The binder covers a mostly helical surface of an SF0329 family protein from Blautia coccoides, where tyrosines and phenylalanines lie among charged side chains and neighbouring loops. It is a helical minibinder of 69 residues.

The target sequence is: MWSKTRKAMYDRLAPSLKGRVVFEVQYYEKLKCQCEICANNCKQFMIIVDKVPYTIAGAGAYKQFQLKCQVREELDITDYYYFRDENLERKVENKMFYYSGLMLFYDAMKKIHEYLNCVSIEECLSGEDYFLYLLAILDRRVGKRTIRKIYKNIDNEPEWIRRFILLRAEAEGIIGEDTR

The starting binder sequence is: MTLLEKVIKEAFKIIGSSKSPKELEKKVKALLAKVDKVEEPNSPATRIKAMAAEFLELVLKYAEFKDFQ

Structure prediction before any mutation:
Amino acid sequence: MWSKTRKAMYDRLAPSLKGRVVFEVQYYEKLKCQCEICANNCKQFMIIVDKVPYTIAGAGAYKQFQLKCQVREELDITDYYYFRDENLERKVENKMFYYSGLMLFYDAMKKIHEYLNCVSIEECLSGEDYFLYLLAILDRRVGKRTIRKIYKNIDNEPEWIRRFILLRAEAEGIIGEDTR
Amino acid sequence: MTLLEKVIKEAFKIIGSSKSPKELEKKVKALLAKVDKVEEPNSPATRIKAMAAEFLELVLKYAEFKDFQ
Repeated sequence: MWSKTRKAMYDRLAPSLKGRVVFEVQYYEKLKCQCEICANNCKQFMIIVDKVPYTIAGAGAYKQFQLKCQVREELDITDYYYFRDENLERKVENKMFYYSGLMLFYDAMKKIHEYLNCVSIEECLSGEDYFLYLLAILDRRVGKRTIRKIYKNIDNEPEWIRRFILLRAEAEGIIGEDTR
Repeated sequence: MTLLEKVIKEAFKIIGSSKSPKELEKKVKALLAKVDKVEEPNSPATRIKAMAAEFLELVLKYAEFKDFQ
């Protein structure tokens, strides 16, 4: 149930981000998407930062056909039925998310469950799953020292991840400590 | 009309007419079973068949989160 899940996520939110970060599940407004699956009351997951919404999961993920083909080629996946292997499907989805910052709502809810119930903060920080990594950047168990290390390597990250690294580094007072 | 186009059209009829997640799941699984029975060995249609199956399995994933009236 989303209300209990959201509360658990806020319990983990870094104190420096309280009142600035909102986790939200919303229905799409009447559709602008060509995917009719989401036409009727489809849900999206957003992270709202200082009242600016960033969609992390939603119907737009269905339109990423060219990116999916690119990622399958990069991973050397030739089986047309790869999506029936959960591990292969997850690898494809994860790399697509890395490039686009967008995933299916189903996948986001599954990974939030993993974040809350199945994996350690160290596993999230490993960067093997980019959504878990995003959640770790916002998590109080990830302290200033670790955020400073992540911030120093920020140029190696896609723009959508950089946004959240900058948010957390600014909130912790890290930005401007050192000149590189 | 390709198998994929026929499957997409039928899937949207199922999505629009279903009144519950259970009804949607049942009907989509029945359609998927029909797609899986299409026999096209040594044919470029194997890719189209897999694309149709992938689309239907995507619909199943979304059914859990679709609001029904």

Every structure here is a prediction, and every change in binding is computed from those structures, not measured. Each mutant carries replacements in the binder and is built on, and compared with, the best design so far.

What does p.Asp67Ser do in the binder's tail?

It is expected to hurt. Asp67 rests against target Asn41, whereas the serine mutant cannot be placed reliably on the target, so its contacts offer no explanation.

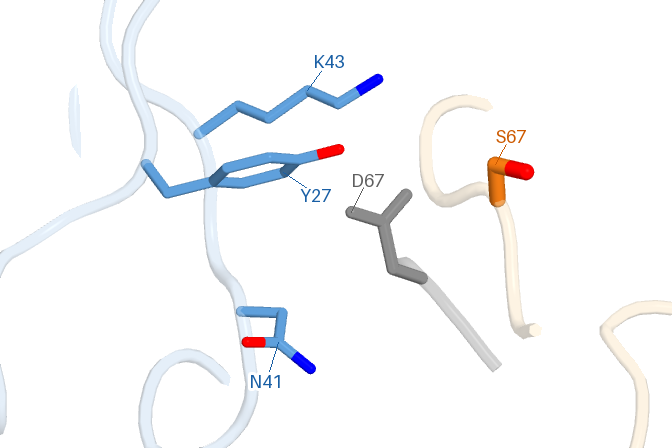
The p.Asp67Ser mutant is laid onto the earlier pose, with the old side chain gray, the new one orange, and target Tyr27, Asn41 and Lys43 blue. These views use one predicted model apiece and draw its polar contacts as dashes; a bond that most other predictions lack is treated as absent in the text.

How does p.Glu40Thr fare in the loop before the third helix?

This mutant is predicted to bind more tightly and becomes the best design so far. Neither glutamate nor threonine holds a lasting contact with the target, and binder Leu58 loses its packing against target Leu104. The contacts do not account for the gain.

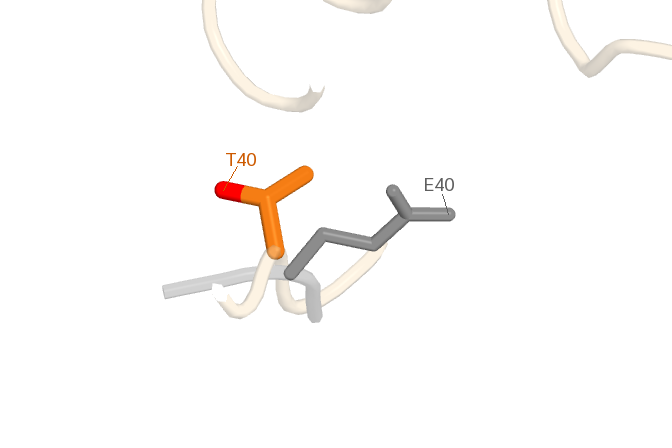
The p.Glu40Thr site is shown, with no target residue near enough to draw.

What happens with p.Lys66Tyr in the tail?

The replacement is predicted to be deleterious. Lysine only grazes target Asn41, and tyrosine adds just a faint touch on target Tyr62. Nearby packing is reshuffled: binder Tyr62 leaves target Ile37 for target Tyr106, which loses its contact with binder Lys61. The ring may disturb its neighbours while contributing little itself.

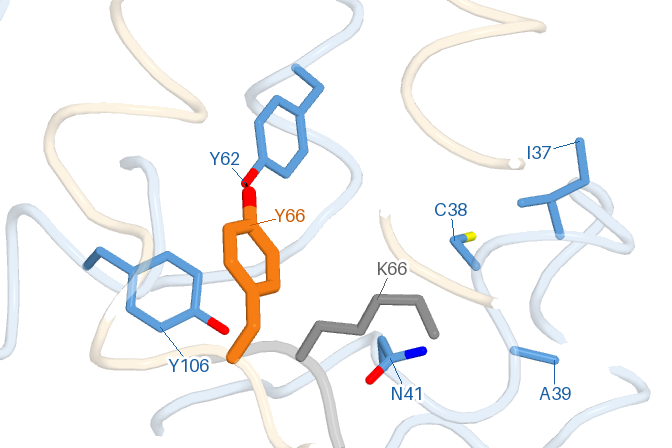
Target Asn41, Tyr62 and Tyr106 are drawn around p.Lys66Tyr.

Does p.Leu58Ile, in the third helix, change anything?

It is expected to help, and it is carried forward. Leucine lies against target Tyr62, while isoleucine meets target Ala61 and Phe65. Binder Leu4, Met51 and Glu54 also gather on that phenylalanine, although Glu54 gives up a salt bridge to target Lys68. Branching closer to the backbone may let this hydrophobic patch fit together more snugly.

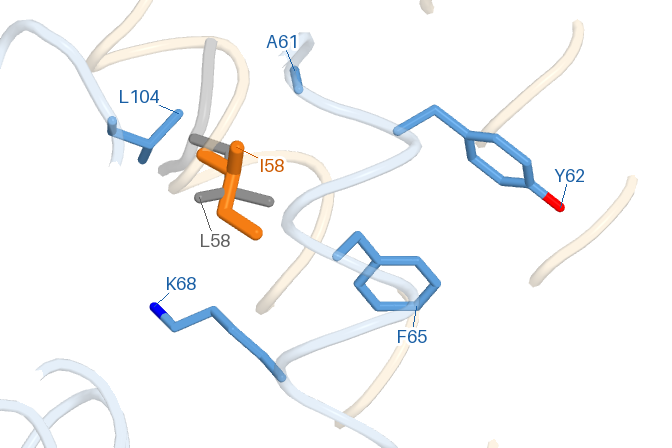
The p.Leu58Ile replacement appears with target Ala61, Tyr62 and Phe65.

What about p.Phe65Trp, at the end of the binder's third helix?

It is predicted to be neutral, so phenylalanine stays. The original ring nestles against target Lys43, Phe105 and Tyr106. Tryptophan exchanges that packing for a backbone hydrogen bond with Lys43, and binder Phe68 reaches target Met109. Gains and losses may roughly cancel.

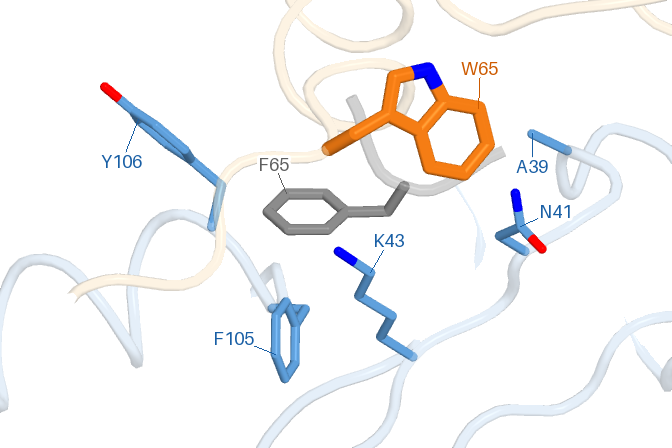
Target Lys43, Phe105 and Tyr106 are shown beside p.Phe65Trp.

How does p.Arg47Asp, a charge reversal early in the third helix, turn out?

The mutant is predicted to bind much more weakly. Arginine forms a salt bridge with target Glu73 but sits near the like charge of target Arg72. Aspartate pairs with Arg72 instead, and both side chains touch target Tyr80. The new pairing apparently cannot offset losses that include the hydrogen bond from binder Ser43 to Tyr80 and the packing of binder Ala53 on target Phe83.

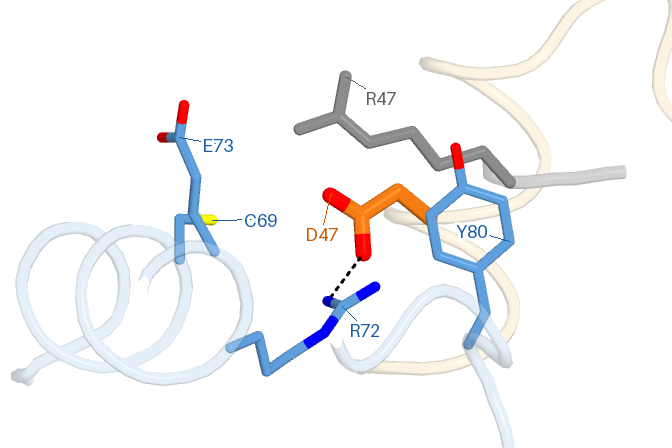
The view of p.Arg47Asp includes target Arg72, Glu73 and Tyr80.

What if p.Arg47Lys and p.Tyr62Asn are made together in the third helix?

The pair is predicted to be beneficial, and both are kept. Lys47 still lies on target Tyr80, without arginine's bridge to target Glu73 or its closeness to target Arg72. Binder Tyr62 leans on target Cys42, whereas the smaller asparagine only brushes that area. Binder Phe55 gains packing on target Ala61, and binder Phe65 a backbone hydrogen bond with target Lys43. Less repulsion or less crowding could be responsible, but neither replacement can be credited alone.

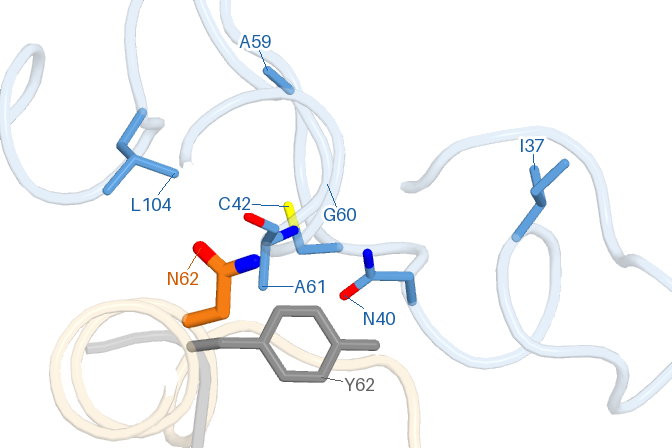
The p.Tyr62Asn replacement is shown among target Asn40, Cys42, Ala61 and Leu104.

How does p.Ile58Val combine with p.Lys66Ala?

Together they are expected to hurt considerably. Ile58 now touches target Ala61, Gln64, Phe65 and Leu104; valine, one carbon smaller, retains only Leu104. Ala66 loses lysine's light contacts, and the binder shifts. An underfilled hydrophobic patch is plausible, though the tail replacement may contribute too.

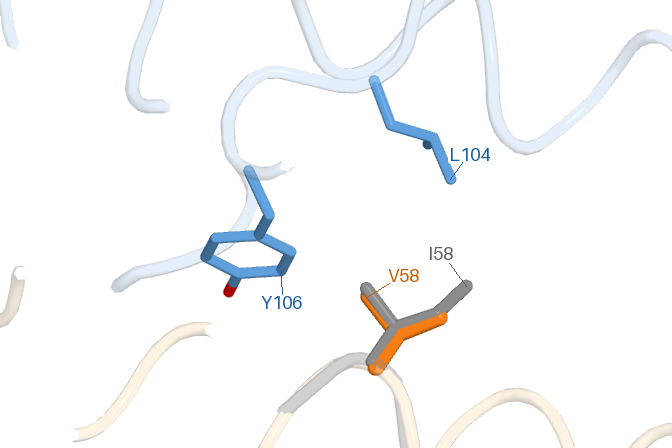
With the old binder laid onto the new pose, p.Ile58Val appears beside target Leu104 and Tyr106.

What follows from p.Lys49Asn in the third helix?

Binding is predicted to weaken. Both side chains merely skim target Tyr81, so the cost may be indirect: binder Ser43 loses its hydrogen bond to target Tyr80, and binder Ala53 and Glu57 lose packing on target Phe83 and Arg84, respectively.

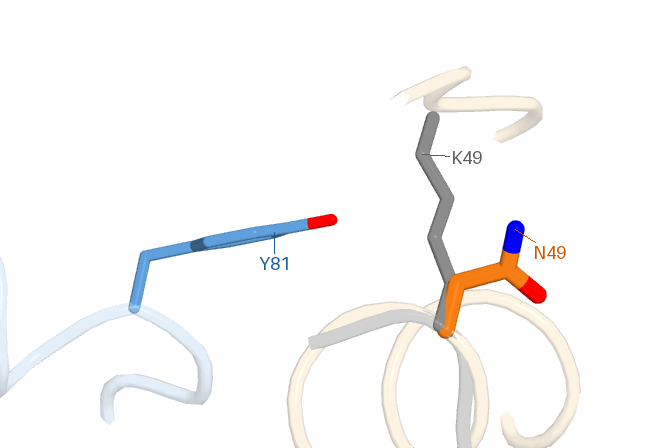
Target Tyr81 is drawn next to p.Lys49Asn.

And p.Lys66Leu in the tail?

It is predicted to be strongly deleterious. Like lysine, leucine makes only glancing contact around target Cys42. Farther away, binder Leu4 and Glu54 come off target Phe65, and binder Phe55 off target Ala61. Those losses may explain the result, but the local contacts do not show why they occur.

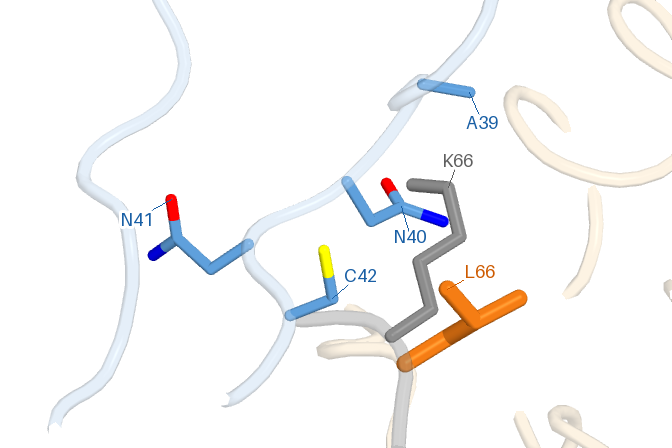
The p.Lys66Leu site is shown with target Ala39, Asn40, Asn41 and Cys42.

What is the effect of p.Asp36Ser in the second helix?

This replacement is expected to hurt. Aspartate forms a salt bridge with target Arg84, while the short, uncharged serine finds no stable partner. Binder Glu57 also stops packing against that arginine, suggesting that the bridge helps position it.

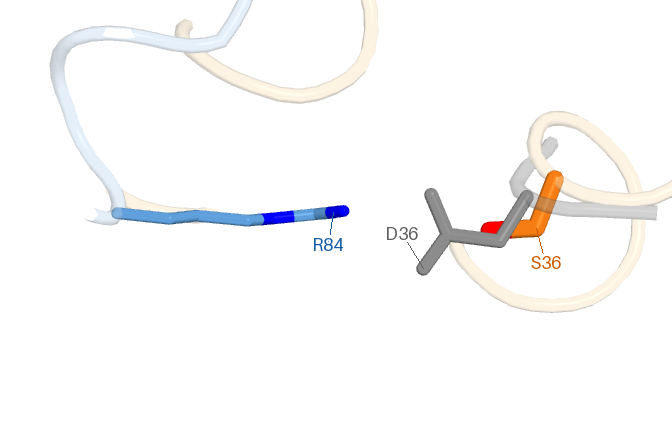
Target Arg84 is shown beside p.Asp36Ser.

How does an aromatic ring fare there, with p.Asp36Tyr?

The mutant is predicted to bind more weakly. Tyrosine lightly brushes target Tyr81, Phe83 and Arg84, and the arginine loses its salt bridges to both binder Asp36 and Glu57. Added bulk seems a poor substitute for charge.

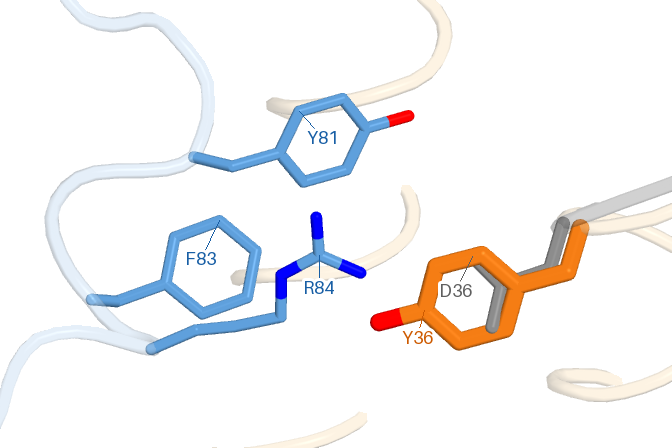
The p.Asp36Tyr replacement appears with target Tyr81, Phe83 and Arg84.

What do p.Glu57Leu and p.Phe65Leu do together in the third helix?

They are expected to hurt greatly. Leu57 keeps contact with target Phe83 but cannot form glutamate's salt bridge to target Arg84. Leu65 keeps target Phe105 but loses target Tyr106 and Lys43, including the backbone hydrogen bond, and the binder moves. Either set of losses could dominate.

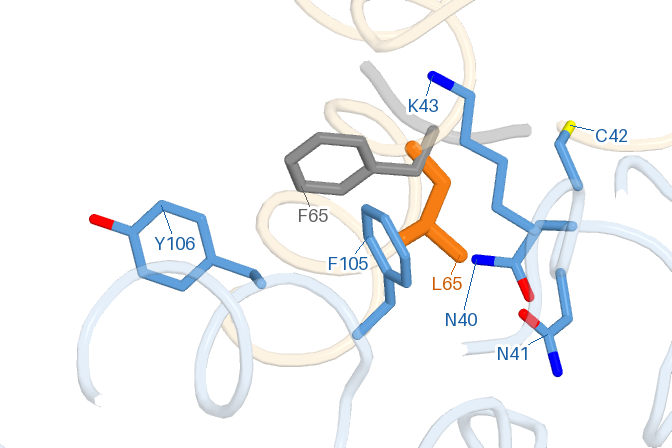
The view of p.Phe65Leu includes target Lys43, Phe105 and Tyr106.

What comes of p.Phe12Arg in the first helix with p.Ala50Asn in the third?

Much weaker binding is predicted. Phe12 rests on target Glu36 and Asn40, whereas arginine scarcely reaches that glutamate despite its opposite charge. Ala50 fits against target Tyr80 and Tyr81; asparagine keeps only Tyr80, and the binder is displaced. Both replacements trade nonpolar surface for polar groups, and their effects cannot be separated.

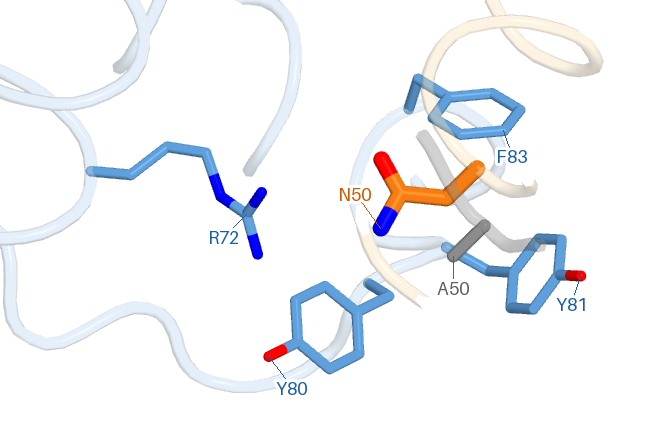
Target Tyr80, Tyr81 and Phe83 are drawn around p.Ala50Asn.

How does the middle of the third helix respond to p.Glu54Trp?

The replacement is predicted to be highly deleterious. Glutamate lies among target Phe65, Tyr82 and Phe83 and hydrogen bonds to Tyr82. Tryptophan touches both phenylalanines and target Lys68 but loses Tyr82. The binder repositions and its Phe55 leaves target Ala61 and Phe65, suggesting that the ring is too bulky here.

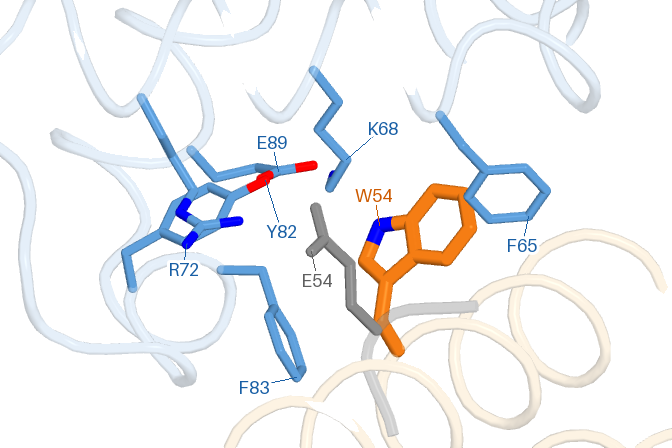
The p.Glu54Trp site is shown with target Phe65, Lys68, Tyr82 and Phe83.

Does lengthening the side chain with p.Asp36Glu matter?

It is expected to make little difference, and aspartate stays. Glutamate preserves the salt bridge to target Arg84, although binder Ala53 and Glu57 lose some packing. Charge appears to count for more than exact length.

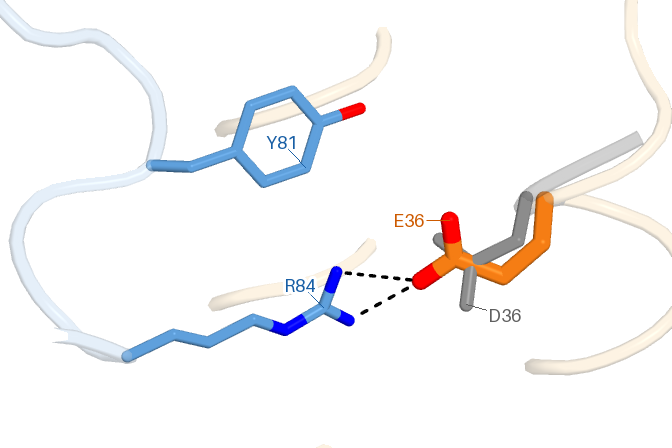
Target Tyr81 and Arg84 appear beside p.Asp36Glu.

What does p.Lys47Glu do in the third helix?

This mutant is predicted to bind far more weakly. Glutamate touches target Tyr80 as lysine does, but the binder shifts and sheds contacts with target Ala61, Phe65 and Phe83. Since aspartate also fares badly here, negative charge seems unsuitable, perhaps because of nearby target Glu73.

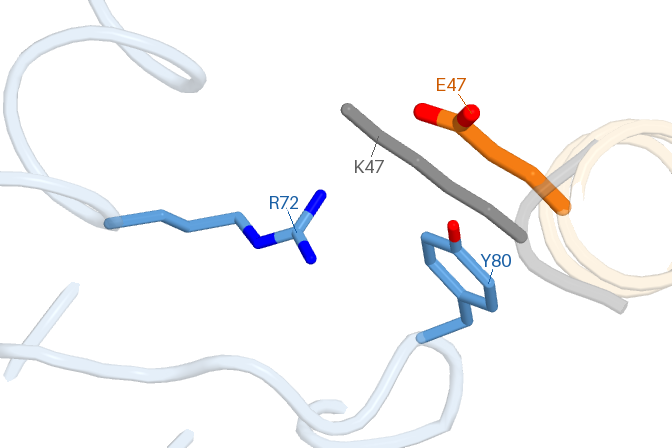
The p.Lys47Glu replacement is drawn with target Arg72 and Tyr80.

How does the amide of p.Asp36Gln compare with the acid?

It is predicted to be deleterious. Glutamine only grazes target Tyr81 and Arg84, and the salt bridge disappears. The similarly sized glutamate causes the same packing losses elsewhere without the penalty, which points to the missing charge.

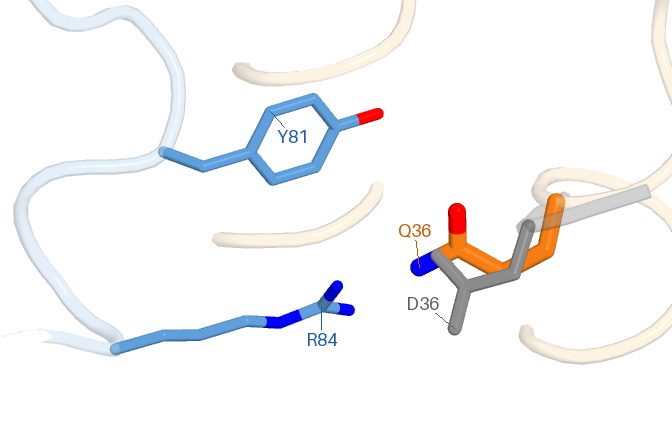
The view of p.Asp36Gln includes target Tyr81 and Arg84.

Which design comes out best overall?

It carries p.Glu40Thr, p.Arg47Lys, p.Leu58Ile and p.Tyr62Asn. It is predicted to bind far more tightly than the starting binder, and its interface is modelled with confidence.

Its sequence is: MTLLEKVIKEAFKIIGSSKSPKELEKKVKALLAKVDKVETPNSPATKIKAMAAEFLEIVLKNAEFKDFQ

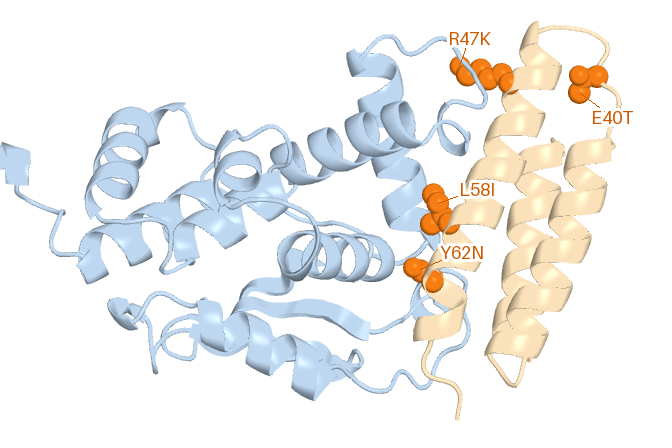
The whole final complex shows the target in pale blue, the binder in pale orange, and side chains that differ from the start as orange spheres.

What does this target want from a binder?

The predictions favor a third helix that lays nonpolar side chains along the target's aromatic residues. Binder Ala50 and Ala53 fit against the patch of target Tyr80, Tyr81 and Phe83. Binder Met51, Phe55 and Ile58, joined by Leu4 from the first helix, cover target Phe65, with isoleucine preferred to leucine at position 58. An aromatic residue at binder position 65 suits the site beside target Lys43.

Around this packing, they favor an acid at binder position 36 to pair with target Arg84, and the hydrogen bond from binder Glu54 to target Tyr82. The best design also bridges binder Glu57 to target Arg84, and binder Lys61 to target Glu89 and Asp107. Binder Lys47 and Asn62 are favored as a pair, and Thr40 for no visible reason.

On the binder, the predictions argue against an acid at position 47, an uncharged residue at 36, tryptophan at 54 and large hydrophobic residues at 66. They also disfavor shrinking 58 and 66 together, placing leucines at both 57 and 65, or making both 12 and 50 polar. Even the peripheral binder residues Lys49 and Asp67 are predicted to do better than the replacements tried.